The target is a DUF1476 domain-containing protein from a Rhodospirillales bacterium.

Target sequence: MVGFHKASKTQEHKHKVQEDLEFKAVARRNKLAGLWAAELLGLIGHAAMDYAKSVVHADFEEKGDEDVVRKLAQDLEGKADHQTIRQKLAEFLHIARKEVHEENKS

Starting antibody Fv, with heavy (HC) and light (LC) chains each numbered sequentially: VH: QVQLQQSGAELVRPGTSVKVSCKASGYSFTGGAMEWIKQRPGQGLEWIGVIDTNFDDINYNEKFRVKATLTADKSSSTAYMQLSSLTSDDSAVYFCARGSYFYWGQGTLVTVSA VL: DIVMTQAAPSVPVTPGESVSISCRSSKSLVDIIGLTSLFWFLQRPGQSPQVLIYRASRRASGVPDRFSGSGSGTAFTLRISRVEAEDVGVYYCMQVLEDPYTFGSGTRLEIK

Modelled complex:
């Protein structure tokens, strides 16, 4: 019983750490994607950061990334298609995961 | 298409306060950030700060943090900058700018004279 | 604060000739997505500044192609070919990488 209890608490801690890291990575990905999209919209400085914040906030309503894809596709009409957007989101997620992992190295 | 109309010139005494307005009209994709810039006669440009009404954010150049107070009224699409404890160093043209600096107000001349 | 330096306070030019205006920053202006956070503005007499170049090298809408921007990192150049009388004014560089945003001291373009 004691051994199972210890293993159970260790699994809960690992799961919580993984959830926290993934949440941070998704938020960072959305910021990176927002700044990429802001560039295509001709935004720079505070306006670009403001737009990136709106992309981060868009990601609350559906499972997966469809809210973000929909927002970017609407905002970037004529500048990037859905395929390009999904490719960029995947690229930025890879970057974001690496960055978040490095920040939490122990 | 976006237009920024600033309030008129001000002639004020040292030690008083003045409030400059900047009214935005027209549609803009650029969000809620309004920037404020100071230009003294024959001198360069200084960034005062930014107010972002989309996220209720304000950030100041530390040089102006005590001097300037930025506010906004979303219902009238108007940003305000109040300058306090005026001295002759505050005599300048003050600009508002928006949309990643693609849209500028016409400038408001503030003259501080004894 | 990032210091922006325009070493030349004025540049004389004969109409039809070309000029270059230099700007240096005290640190790299490359942002987290690898893009450069630099503007060039023109302020004509009695007017508000207007954007000529953003992202160091991109012309704003309506700006003639005789204006071009170049440079990377900490050194930037605005080139104006076939200078016209309407180009008279003060040219400023500005960084928007981090607060406080800062401007160069300006370079006045003067017709000889």

All structures and binding effects described here are computed predictions, not measurements.

What happens on changing HC glycine 31 to serine, aspartate 52 to serine and phenylalanine 102 to lysine? The first two lie near target Asp50, and the third grazes target Gly42.

Prediction: The trio scores above the start and becomes the running best. Both serines hydrogen-bond to target Asp50, and HC Ser31 also meets target Leu43 and Ala47. Replacing charge repulsion with hydrogen bonds probably helps, though no edit is tested alone.

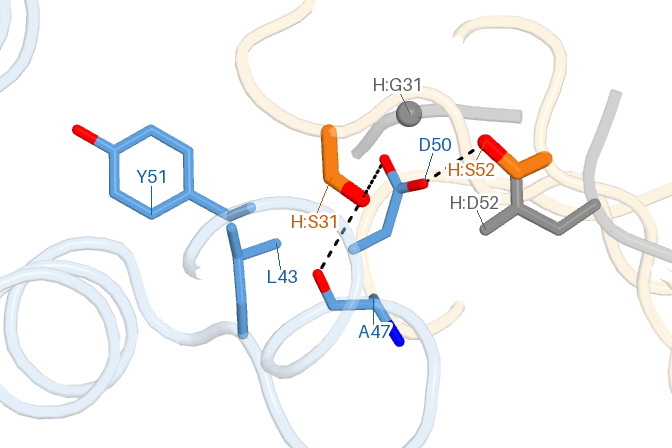
HC glycine 31 and aspartate 52 to serine, with old side chains gray, new ones orange, and target Leu43, Ala47, Asp50 and Tyr51 blue. The close-ups each come from a single predicted structure, whose polar contacts are dashed; the description keeps to bonds found in a majority of the models.

What about HC alanine 33 to leucine and phenylalanine 55 to glutamate? The alanine touches target Ala47, while the ring covers target Asp50, Lys53, Ser54 and His57.

Prediction: This is computed to be strongly unfavorable. HC Leu33 adds target His46, but HC Glu55 finds no stable partner. Trading a broad ring for an acid near target Asp50 may be costly.

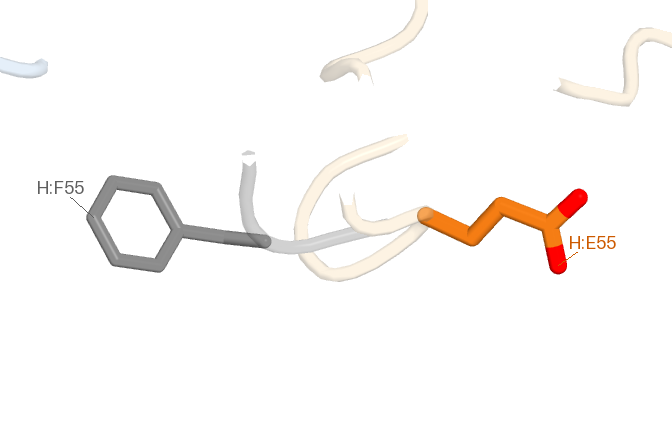
HC phenylalanine 55 to glutamate, with the old binder overlaid on the new pose.

How do HC asparagine 59 to tyrosine, LC serine 37 to tyrosine and LC valine 96 to leucine fare? The asparagine touches target His46, the valine target Ile44, and the serine nothing consistently.

Prediction: They score far below the running best. No reliable pose emerges, so contacts cannot explain why.

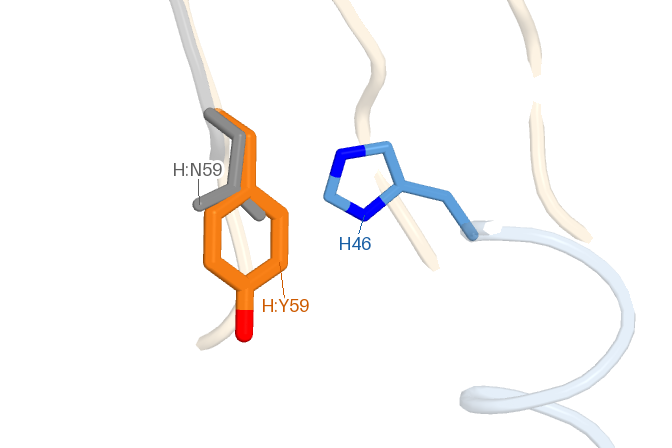
HC asparagine 59 to tyrosine, overlaid on the earlier pose beside target His46.

What follows from HC phenylalanine 55 to leucine and asparagine 59 to lysine? These rest against the target helix around Lys53 and against target His46, respectively.

Prediction: The pair is computed to be unfavorable. HC Leu55 keeps only target Lys53, and HC Lys59 hardly reaches target His46, suggesting that too much packing is lost.

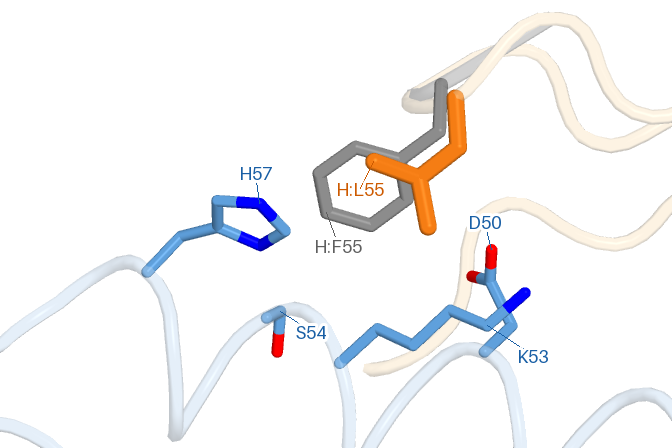
HC phenylalanine 55 to leucine, with target Asp50, Lys53, Ser54 and His57.

What of HC methionine 34 to alanine and glycine 99 to glutamate? The methionine has no lasting target contact, and the glycine just brushes target Leu43.

Prediction: The result is computed to be favorable, and both edits carry forward. HC Glu99 lies against target Leu43, while HC Ala34 stays out of contact. Added packing may help, but so might an internal effect of the alanine.

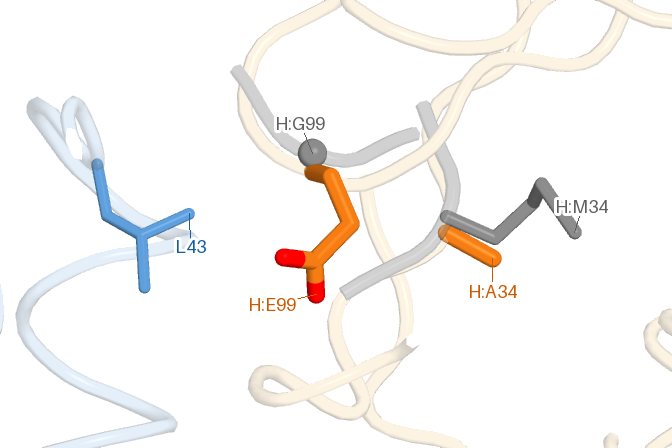
HC glycine 99 to glutamate and methionine 34 to alanine, with target Leu43.

Where do HC glycine 32 to leucine and serine 100 to methionine lead? The glycine's backbone hydrogen-bonds to target Asp50; the serine touches target Leu43 and bonds to the target Ile44 backbone.

Prediction: The design scores far below the running best. HC Met100 touches target Leu43, Ile44 and Ala47, but both hydrogen bonds vanish, perhaps because bulk displaces the loops.

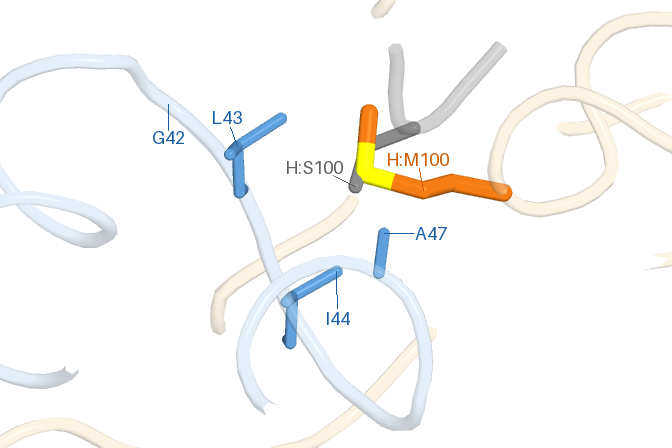
HC serine 100 to methionine, with target Leu43, Ile44 and Ala47.

What comes of HC aspartate 56 to glycine, HC tyrosine 101 to phenylalanine and LC isoleucine 32 to threonine? None of these positions now touches the target steadily.

Prediction: The trial scores about level with the running best, which stays. The replacements make no steady contact either, a likely reason.

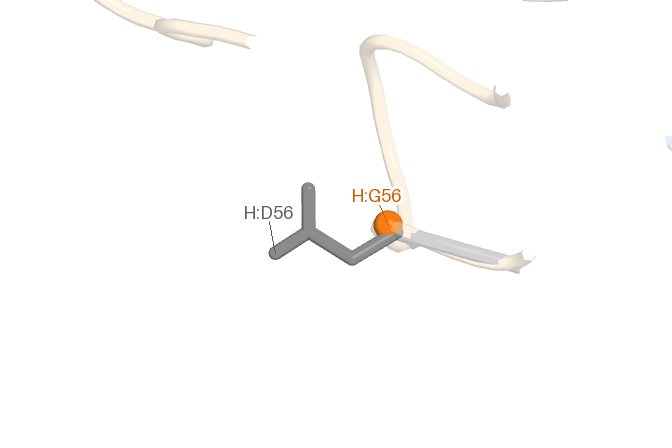
HC aspartate 56 to glycine, with no target residue nearby.

What if HC threonine 30 goes to isoleucine and serine 100 to alanine? The threonine touches target Leu41 and Tyr51; the serine, target Leu43 and Ile44.

Prediction: The edits are computed to be roughly neutral and are not kept. HC Ile30 holds the same partners. HC Ala100 keeps target Leu43 but loses the hydrogen bond to target Ile44, which seems dispensable.

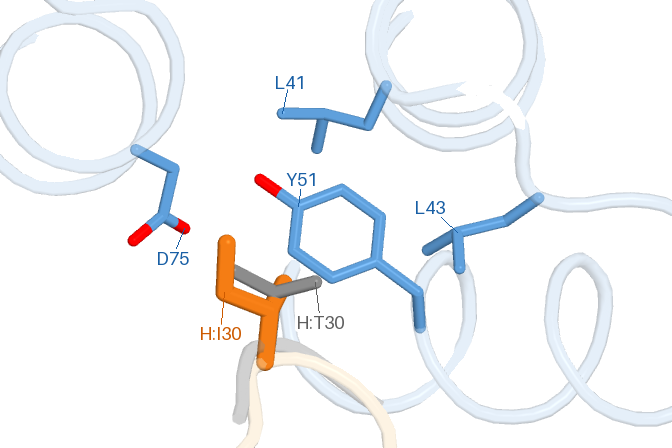
HC threonine 30 to isoleucine, with target Leu41 and Tyr51.

How does HC serine 100 to alanine, at that same target loop, do with LC glutamate 98 to glutamine? The glutamate has no regular target partner.

Prediction: The pair scores about even, leaving the running best in place. LC Gln98 adds no contact, so the lost hydrogen bond again appears to matter little.

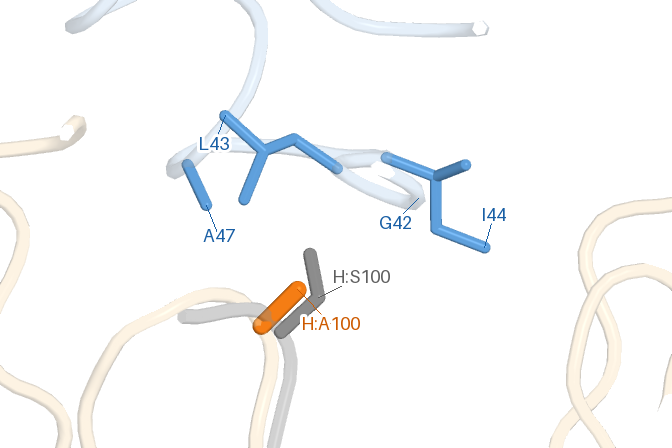
HC serine 100 to alanine, with target Leu43 and Ile44.

And HC threonine 30 to isoleucine with HC tyrosine 101 to phenylalanine? Only the threonine touches the target, at Leu41 and Tyr51.

Prediction: Little change is computed, and neither edit is kept. Contacts stay the same, plausibly because isoleucine branches much as threonine does.

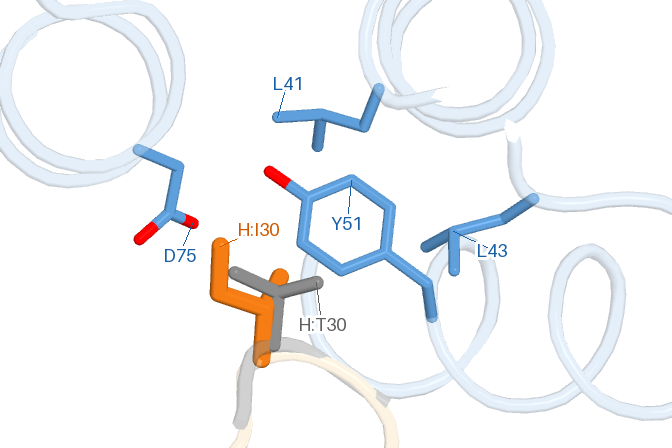
HC threonine 30 to isoleucine, beside target Leu41, Leu43, Tyr51 and Asp75.

What results from HC glycine 32 to lysine and LC tyrosine 101 to isoleucine? The glycine bonds to target Asp50; the tyrosine lies against target His46 and hydrogen-bonds to its backbone.

Prediction: Together they are computed to be highly unfavorable. HC Lys32 preserves its backbone bond, while LC Ile101 retains packing alone. The missing tyrosine, the lysine's bulk or both could be responsible.

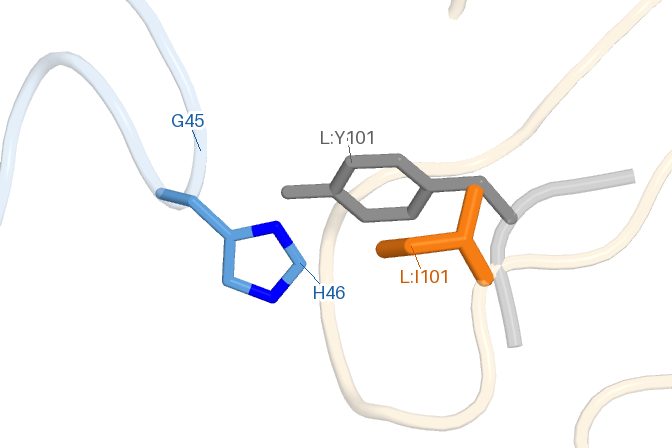
LC tyrosine 101 to isoleucine, with target Gly45 and His46.

How about HC serine 28 to threonine, serine 100 to alanine and tyrosine 101 to phenylalanine? Only HC Ser100 engages the target, at Leu43 and Ile44.

Prediction: This scores on a par with the running best and is set aside. HC Ala100 still touches target Leu43 and the others remain unengaged, so a small residue at HC 100 seems sufficient.

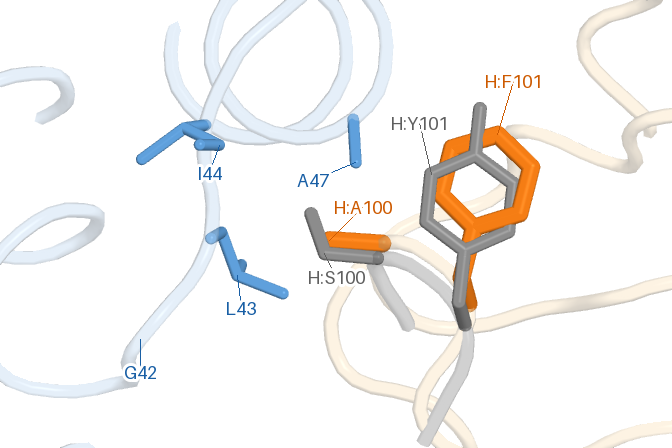
HC serine 100 to alanine and tyrosine 101 to phenylalanine, with target Leu43 and Ile44.

What do HC serine 31 to aspartate, HC glutamate 99 to aspartate and LC leucine 35 to tyrosine bring? Both HC residues touch target Leu43, the serine also bonds to the target Ala47 backbone, and the leucine meets target Glu39.

Prediction: The combination scores far below the running best. LC Tyr35 keeps its partner, but HC Asp31 disengages and HC Asp99 scarcely reaches target Leu43. Target Asp50 may repel the first aspartate, and the second may be too short.

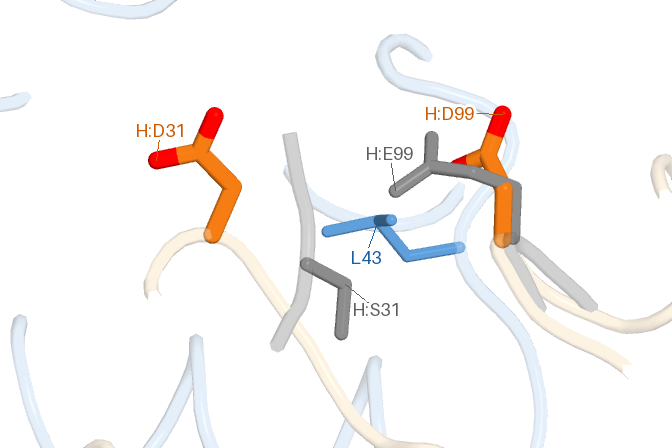
HC serine 31 and glutamate 99 to aspartate near target Leu43, with the old binder overlaid on the new pose.

What happens with LC leucine 35 to serine and tyrosine 101 to aspartate? They sit against target Glu39 and His46, respectively.

Prediction: The variant scores below the running best. Both replacements only skim those partners, probably because short polar side chains cannot fill the space.

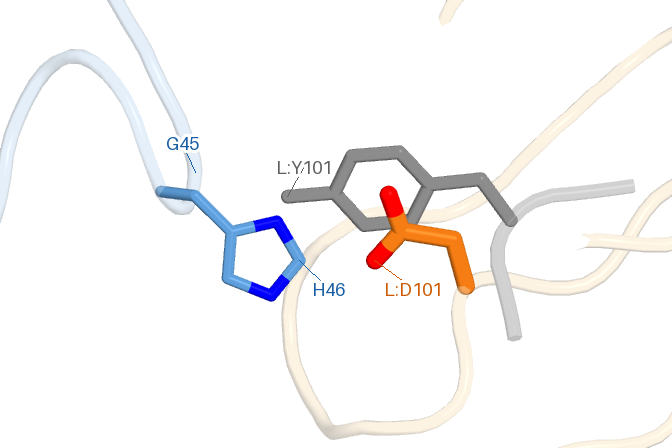
LC tyrosine 101 to aspartate, with target Gly45 and His46.

How do HC aspartate 57 to tryptophan, LC phenylalanine 39 to valine and LC tyrosine 101 to alanine perform? The aspartate forms a salt bridge with target Lys53 near target Asp50; the rings touch target Ile44 and His46, respectively.

Prediction: The set is computed to be very unfavorable. HC Trp57 contacts target His46, Asp50 and Lys53, and LC Val39 keeps target Ile44, but LC Ala101 loses touch. The new packing may not repay the lost rings and salt bridge.

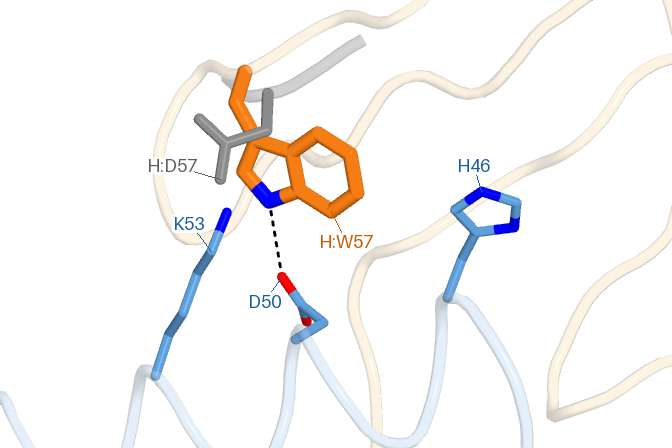
HC aspartate 57 to tryptophan, with target His46, Asp50 and Lys53.

What about HC phenylalanine 55 to proline and serine 100 to aspartate? The ring spans the target helix from Asp50 to His57, and the serine meets target Leu43 and Ile44.

Prediction: These score far below the running best. The pose shifts, HC Pro55 retains only target Lys53, and HC Asp100 merely brushes target Ala47. Lost ring packing and a charge beside a nonpolar patch are plausible causes.

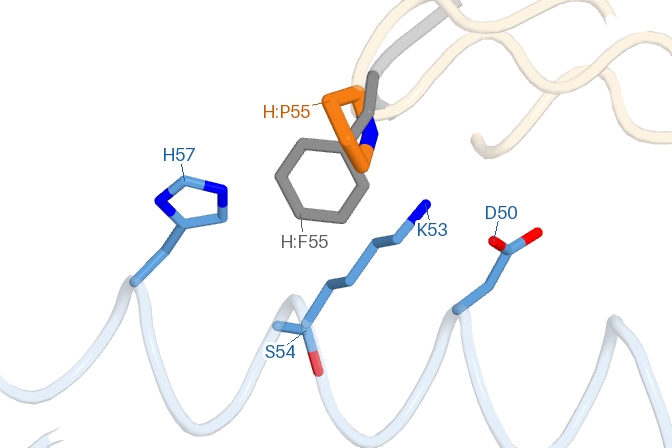
HC phenylalanine 55 to proline, with target Asp50, Lys53, Ser54 and His57.

The overall best design, from the fifth trial, scores above the start and has a confidently predicted interface. It carries HC Ser31, Ala34, Ser52, Glu99 and Lys102.

Final sequence: VH: QVQLQQSGAELVRPGTSVKVSCKASGYSFTSGAAEWIKQRPGQGLEWIGVISTNFDDINYNEKFRVKATLTADKSSSTAYMQLSSLTSDDSAVYFCARESYKYWGQGTLVTVSA VL: DIVMTQAAPSVPVTPGESVSISCRSSKSLVDIIGLTSLFWFLQRPGQSPQVLIYRASRRASGVPDRFSGSGSGTAFTLRISRVEAEDVGVYYCMQVLEDPYTFGSGTRLEIK

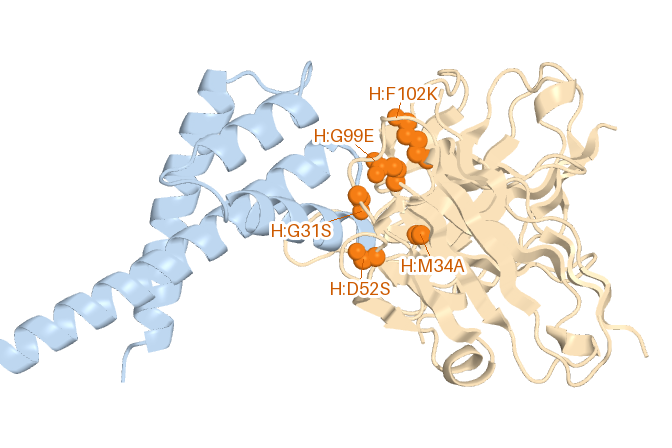
The final complex, with the target pale blue, the binder pale orange and side chains that differ from the start as orange spheres.

So what does this target want? Along its Ala47 to His57 helix, the predictions favor small, uncharged hydrogen-bond donors at HC 31 and 52 and an aromatic ring at HC 55, with HC Asp57 pairing with target Lys53. At target His46 they favor LC Tyr101, supported by HC Trp47, Val50 and Asn59 and LC Asp99. The target's Leu43 and Ile44 suit the reach of HC Glu99, serine or alanine at HC 100, and nonpolar LC Phe39 and Val96, while LC Arg55 and Arg58 complement target Glu39.

Although every lesson comes from combined edits, the predictions favor avoiding acids at HC 31 and 52, bulk or charge at HC 32 and 100, and loss of the rings at HC 55 and LC 101.